The starting design is a 79-residue helical minibinder set against ArtM, an arginine transport ATP-binding protein from Mycobacteriales. Every structure and binding outcome here is a computed prediction, and none comes from an assay.

Target sequence: MTAALIGRGLTARFGGREVFTGVDVSVDAGSVLGIVGRSGSGKTTLLRILAGLAEPTAGSVEQHGVEPRPGTIGLLAQHPRMVVNPRWTLRKIVAEPATIARRNCDVEVSSARVGLDPALLDRFPAEVSDGQLQRACVGRLLVQAPRFVLCDEPIAMLDPVSARAVIGLLQELVDDGAGLVLVSHQRGLVDARCRDVVDLDVR

Starting binder: NELIREFREKMEEFAGRNPDDESRAEFWDLRDRVVEALKAMPEEERKPIINELIGSANDPKVRFGFVGYILYQIIYRVR

Predicted complex (target, then binder):
């Protein structure tokens, strides 16, 4: 049985306004689901619901073929500086999921895998570029080892070289068996990488 | 319970904003204190608090990145 993250009949309302109604999504392990739509169409809201960080007004989210646990879902944010403690070194940031799980990890192996110079591991977020910090955030995901990764515009703040590198790293996670949900306004990227697409503007 | 109220106030304060580094670090420290308080509770007591925090994050101004990631890290650490 292929593991999957499934949303059925998802409806979200906030302040009396329906953001979306009756949305069905499914992402299999080893595949990529794209989510597209205009600003304000509910892309981020949908990701929060899939992550269990927001309750849908109607519908449900289920994980099939996998036993749900904290850490089964990983998150990659648009603004890497906003999702790290700025008083932590990159070493501590990358290692956090292992620290939480009380297991050892080799941060230098994980950082090398994402192309992060080991000399940067003792630097703080303010001392590195956005692209370097996003690589550290992907390194954190490698340490977490999630079954599904939810990405909200993961390359929007990156120069083209860093963007290509991050996309390649996300593809490696998919090749290793993770299911990836990709929110992006870049239709070319979505068309090239996503097996299925949900368009919130067609709702 | 004073700590949970303070955390919810900070969630709302930062919803839809880009706080400076010092404000973010203070919120991360508050997150750590919330985690320790929740770990000290039996599961049946902390579960409704976690559900209430998730409900507070349904505010459309709450960004997936900053507030959502902090909330996820609370859940990840206490379950």
């Amino acid at each position: 049985m292929t593991a999957a993250l499934i949303g059925r009949g998802l409806t979200a309302r906030f302040g009396g306004r329906e953001v979306f109604t009756g949305v069905d999504v499914s992402v299999d392990a080893g595949s990529v689901l794209g989510i597209v739509g205009r600003s304000g169409s509910g892309k981020t809201t949908l990701l929060r619901i899939l992550a269990g960080l927001a309750e849908p007004t109607a519908g449900s989210v289920e994980q099939h073929g996998v036993e749900p646990r904290p850490g089964t879902i990983g998150l990659l944010a648009q603004h890497p500086r906003m999702v790290v403690n700025p008083r932590w070194t990159l070493r501590k940031i990358v290692a956090e999921p292992a620290t939480i799980a009380r297991r050892n990890c080799d941060v230098e192996v994980s950082s090398a895998r994402v192309g992060l110079d080991p000399a940067l591991l003792d630097r703080f977020p303010a001392e590195v570029s956005d692209g370097q910090l996003q690589r550290a955030c992907v390194g954190r995901l490698l340490v977490q080892a999630p079954r599904f990764v939810l990405c909200d515009e993961p390359i929007a703040m990156l120069d083209p070289v860093s963007a290509r590198a991050v996309i390649g790293l996300l593809q490696e996670l998919v090749d290793d068996g993770a299911g990836l949900v990709l929110v992006s306004h870049q239709r070319g990227l979505v068309d090239a990488r996503c097996r299925d697409v949900v368009d919130l503007d067609v709702r | 319970n004073e700590l949970i109220r303070e955390f919810r106030e900070k969630m709302e304060e930062f919803a839809g904003r880009n706080p400076d580094d010092e404000s973010r670090a203070e919120f991360w420290d508050l997150r750590d204190r919330v985690v320790e308080a929740l770990k000290a509770m039996p599961e049946e007591e902390r579960k409704p608090i976690i559900n209430e925090l998730i409900g507070s994050a349904n505010d459309p101004k709450v960004r997936f990145g900053f507030v959502g990631y902090i909330l996820y890290q609370i859940i990840y650490r206490v379950r």

The binder's helix 2 lies along target residues 81 to 87, with salt bridges from binder D29 to target R87 and binder R31 to target E96. A binder loop sets F64 against target L47, R48 and L75, while helix 4 presents Y69, Y72 and Y76 to a surface including target L53, L75 and I100. Each step mutates the baseline, the best binder so far.

## Step 1: W28F

Q: Following W28F, how does predicted binding compare with the baseline?

A: It is comparable, so the baseline stays. In helix 2, phenylalanine still covers target V83, V84 and N85 but lacks tryptophan's hydrogen bond to the V84 backbone. That bond seems dispensable.

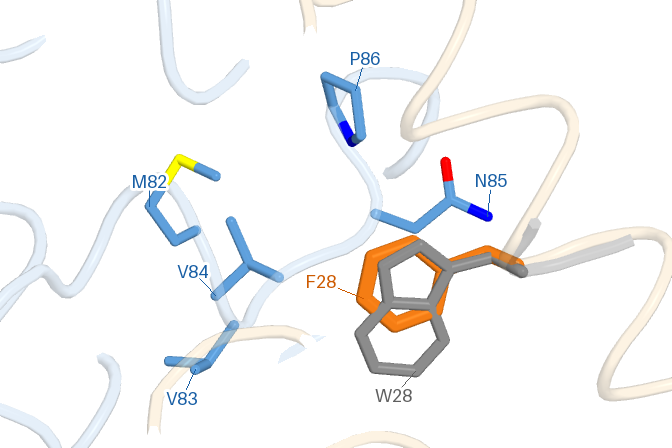
W28F beside target residues 82 to 86, with the old side chain gray, the new one orange and the target blue. Dashes in these pictures mark polar contacts in a single prediction; the description keeps to bonds found in a majority of the models.

## Step 2: G68D

Q: With G68D, is predicted binding tightened or loosened?

A: Greatly tightened, and this becomes the baseline. Glycine in helix 4 only grazes target L53, whereas aspartate forms a salt bridge with target R48. The backbone of binder D59 also gains a hydrogen bond to that arginine. Securing it probably outweighs losing binder R31's salt bridge.

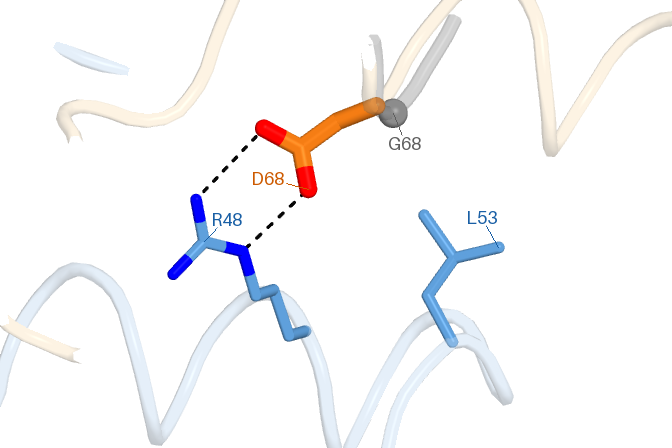
G68D with target R48 and L53.

## Step 3: I54K

Q: Does I54K make the binder less sticky in the model?

A: No, it is about equally sticky, and the baseline stays. Isoleucine in helix 3 rests on target L53 and A54. Lysine keeps the L53 contact and reaches target E55 and the G52 backbone, apparently an even trade of nonpolar for polar contact.

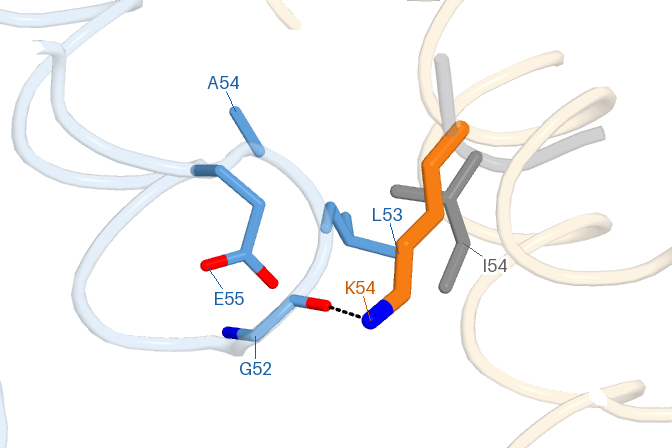
I54K with target G52, L53, A54 and E55.

## Step 4: D21Y, V62A, F64M, R79K

Q: After these four mutations, is the binder predicted to attach better?

A: No, about as before, so none is kept. In the loop, methionine 64 retains phenylalanine's contacts with target L75 and D152, trading R48 and L53 for T44 and L47. Alanine 62 preserves a backbone hydrogen bond to target R48. Position 21 still meets target P86, and position 79 remains peripheral.

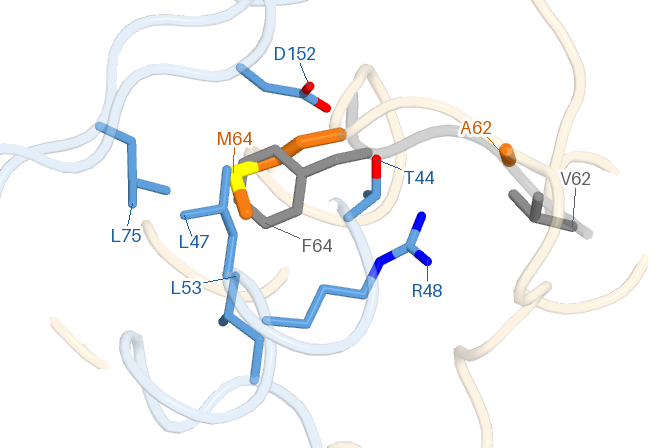
F64M and V62A with target T44, L47, R48, L53, L75 and D152.

## Step 5: R63A

Q: Following R63A, how does modelled binding compare with the baseline?

A: It is worse, and arginine stays. This loop residue hydrogen-bonds to target Q78, while alanine only brushes target T44, R48 and D152. The bond may matter in this version of the interface.

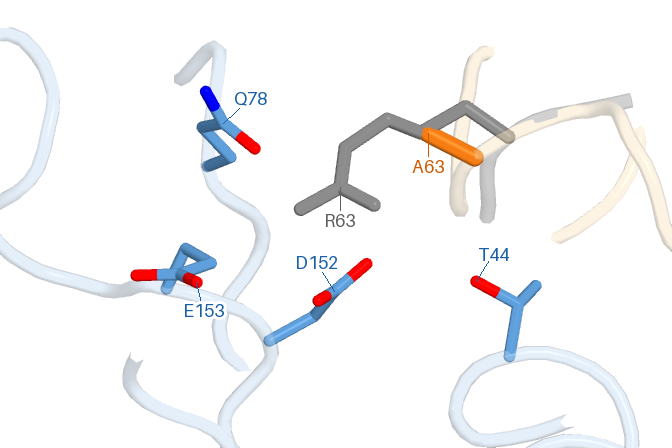
R63A with target T44, Q78, D152 and E153.

## Step 6: Y72H, Q73N, Y76W, R77Q

Q: With these helix 4 mutations, is predicted binding tightened or loosened?

A: Tightened, and all four enter the baseline. Tryptophan 76 keeps tyrosine's contacts with target P70, G71, I100 and Q144 and adds P97. Histidine 72 stays against target L53 and L75 but loses tyrosine's hydrogen bonds, and position 73 remains marginal. Glutamine 77 gives up the salt bridge to target E96, which binder R31 regains. Broader ring coverage may help, but no mutation can be credited alone.

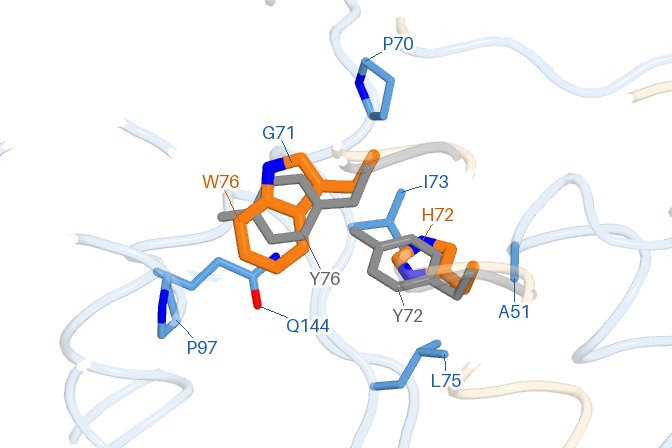
Y76W and Y72H with target P70, G71, I73, L75, P97 and Q144.

## Step 7: W28F

Q: Is W28F expected to make the current baseline less sticky?

A: No, about equally sticky, and tryptophan stays. Phenylalanine loses contact with target V83 as well as the hydrogen bond to V84. A ring over target V84 and N85 appears sufficient.

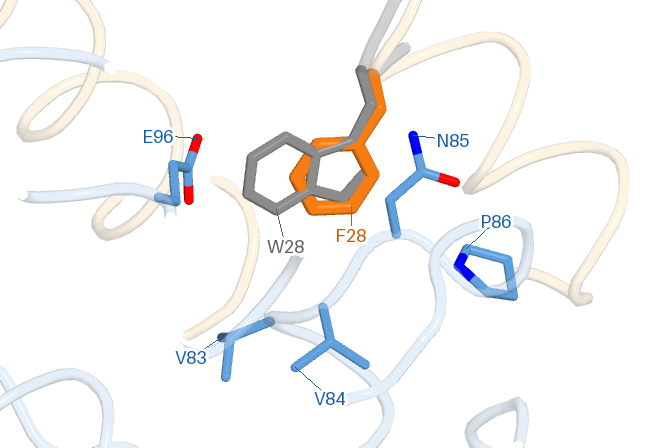
W28F with target V83, V84, N85, P86 and E96.

## Step 8: N18F, F66Y, Y69M, L71A

Q: After these mutations, does the modelled binder attach better?

A: No, less well, so all are discarded. In helix 4, methionine 69 keeps target L75 and V83 but loses tyrosine's contact and hydrogen bond with R140. Alanine 71 largely lets go of target L53, while positions 18 and 66 still meet target M82. Either loss could contribute, but the effects cannot be separated.

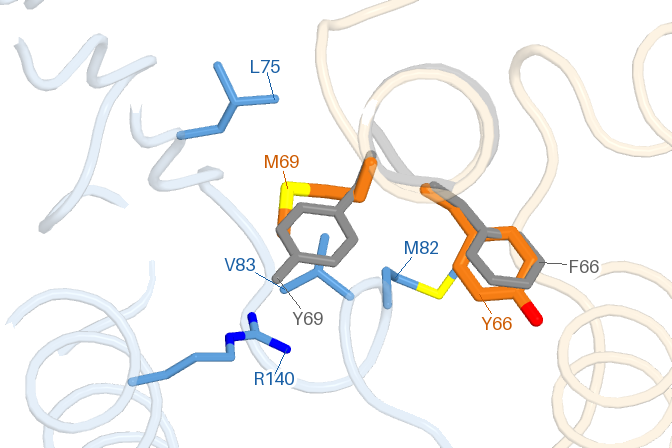
Y69M and F66Y with target L75, M82, V83 and R140.

## Step 9: A25V, P60N, F66W, I75L

Q: Following these mutations, how does predicted binding compare with the baseline?

A: It is worse, and the baseline stays. The loop's hold on target F14 goes, both at position 60 and at neighboring binder D59, which is one plausible cause. Valine 25 still meets target P86 and R87, tryptophan 66 still meets target M82, and position 75 loses only faint contacts.

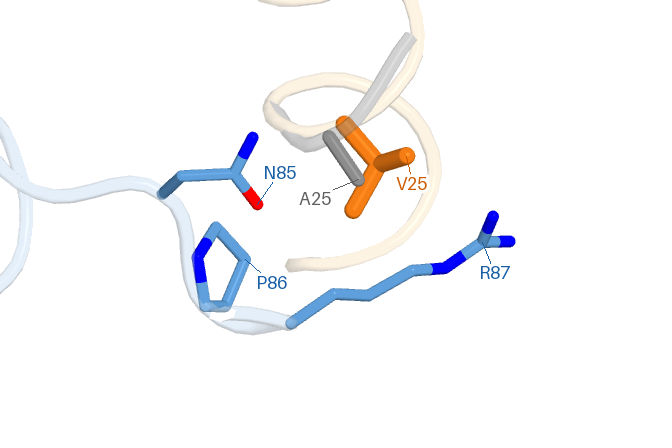
A25V with target N85, P86 and R87.

## Step 10: E22I

Q: With E22I, is modelled binding tightened or loosened?

A: Seemingly neither, so it is not kept. This helix 2 glutamate only skims target R87, and isoleucine makes no lasting contact, so there is probably little to lose.

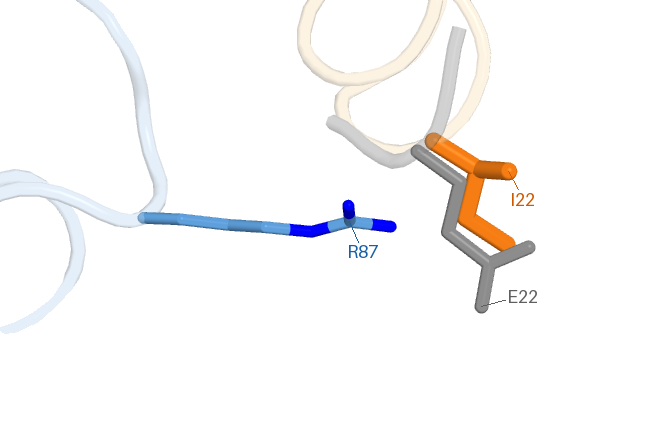
E22I with target R87.

## Step 11: F64E

Q: Does F64E make the binder less sticky in the model?

A: Yes, less sticky, and phenylalanine stays. Its ring nestles among target L47, R48, L53, L75 and D152, whereas glutamate only grazes R48. A negative charge probably fits poorly among leucines and beside an aspartate, a site where nonpolar methionine seems tolerated.

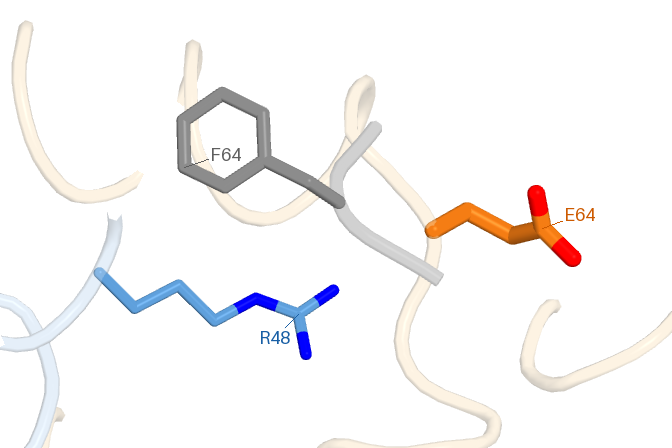
F64E with target R48, the old binder laid onto the new pose.

## Step 12: I54L

Q: After I54L, is the binder expected to attach better?

A: No, about as before, and the baseline stays. Leucine keeps target L53 but loses A54, and binder L71 slips off target L53. The exact fit here seems to matter little.

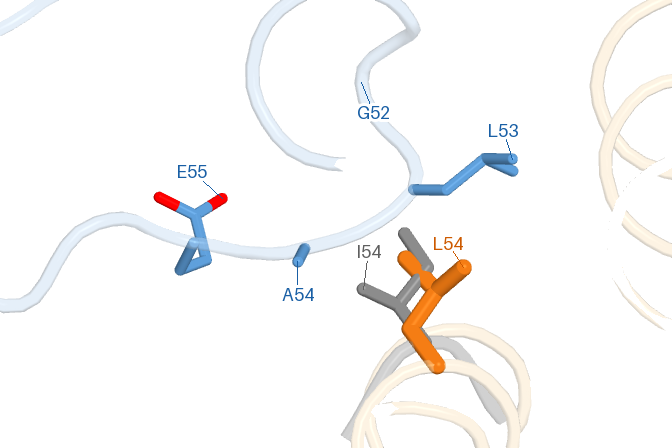
I54L with target G52, L53, A54 and E55.

## Step 13: F66L

Q: Following F66L, how does predicted binding compare with the baseline?

A: It is better, and this becomes the baseline. The smaller helix 4 side chain mostly withdraws from target M82, which does not itself explain a gain. However, target D152 gains a salt bridge from binder R63 and a hydrogen bond from the backbone of binder F64. Less bulk may let the loop settle.

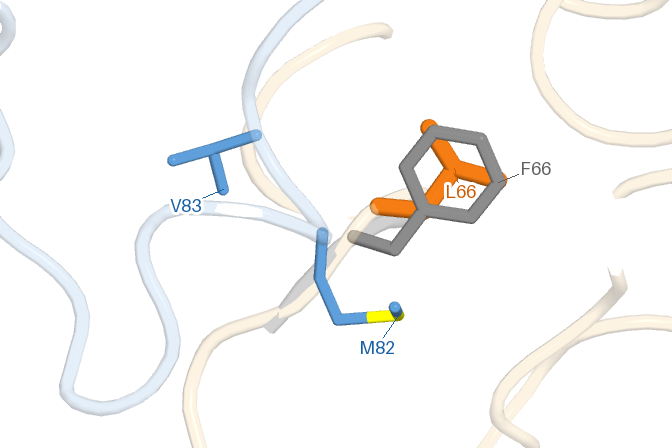
F66L with target M82 and V83.

## Step 14: I54K

Q: With I54K on this baseline, is predicted binding tightened or loosened?

A: Neither, by the look of it, and isoleucine stays. Lysine again exchanges contact with target A54 for a salt bridge to E55 and a hydrogen bond to the G52 backbone. All three side chains tried here touch target L53, which may be enough.

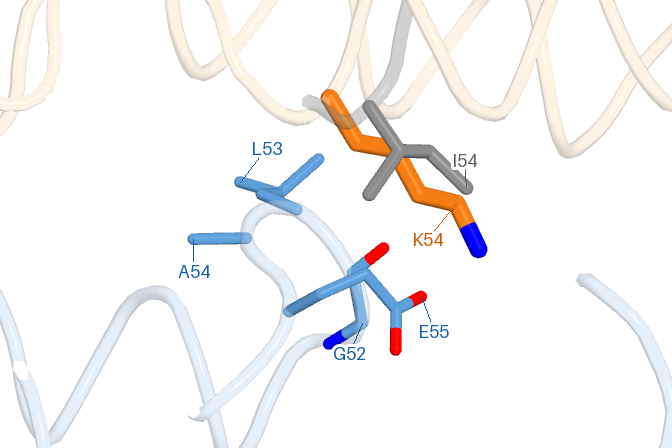
I54K with target G52, L53, A54 and E55.

## Step 15: Y69Q

Q: Is Y69Q predicted to make the binder less sticky?

A: No, about equally sticky, and tyrosine stays. Glutamine only brushes target L75, V83 and R140, losing the hydrogen bond to R140. The contacts do not explain this tolerance, which cautions against blaming Y69M for step 8.

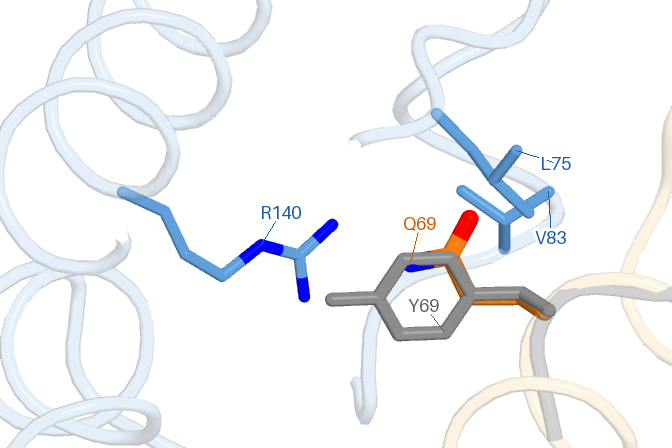
Y69Q with target L75, V83 and R140.

## Step 16: R63A

Q: After R63A on this baseline, does the modelled binder attach better?

A: No, about as before, and arginine stays. Alanine loses the links to target Q78, D152 and E153 but keeps a backbone hydrogen bond to R48. That bond is absent in step 5, so the loop may now depend less on the arginine side chain.

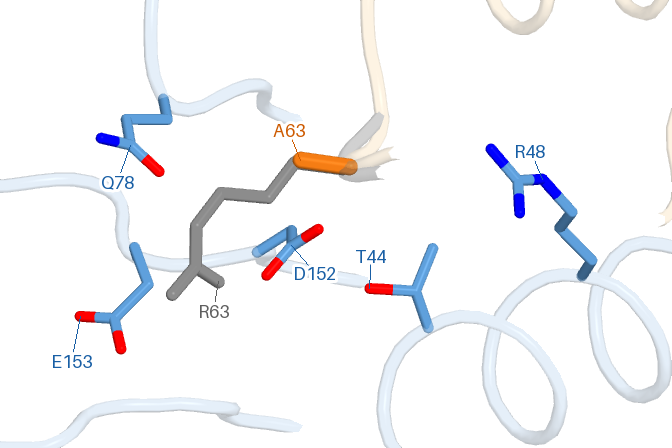
R63A with target T44, R48, Q78, D152 and E153.

## What this target wants

The best design comes from step 13 and carries F66L, G68D, Y72H, Q73N, Y76W and R77Q. It is predicted to bind far better than the start, through a confidently modelled interface.

Final binder: NELIREFREKMEEFAGRNPDDESRAEFWDLRDRVVEALKAMPEEERKPIINELIGSANDPKVRFGLVDYILHNIIWQVR

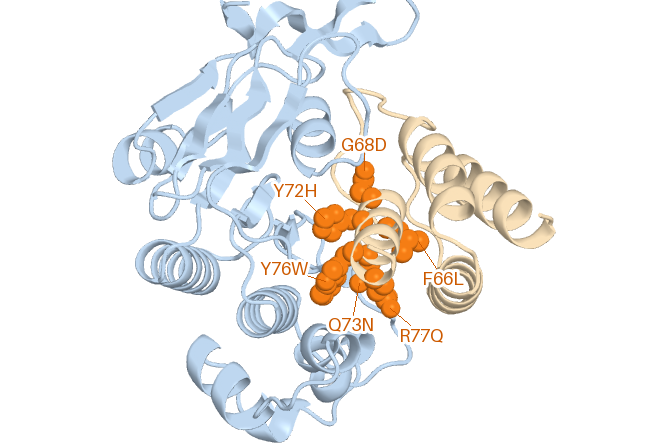
The final complex, with the target pale blue, the binder pale orange and side chains that differ from the start as orange spheres.

The predictions most clearly favor aspartate at binder position 68, paired with target R48, which the binder's loop also holds through its backbone. They favor a sizeable nonpolar side chain at 64, against target L47 and L75, and leucine over phenylalanine at 66. Binder H72 and W76 cover the surface from target L53 to I100, though they are supported only as part of a group.

On helix 2, either aromatic ring tried at 28 serves, and binder D29 and R31 complement target R87 and E96, although neither is tested by mutation. Positions 22, 54 and 69 tolerate the single substitutions tried, while the value of binder R63 depends on its surroundings. The predictions argue against a negative charge at 64 and, more tentatively, against bulkier rings at 66 or giving up binder P60's contact with target F14.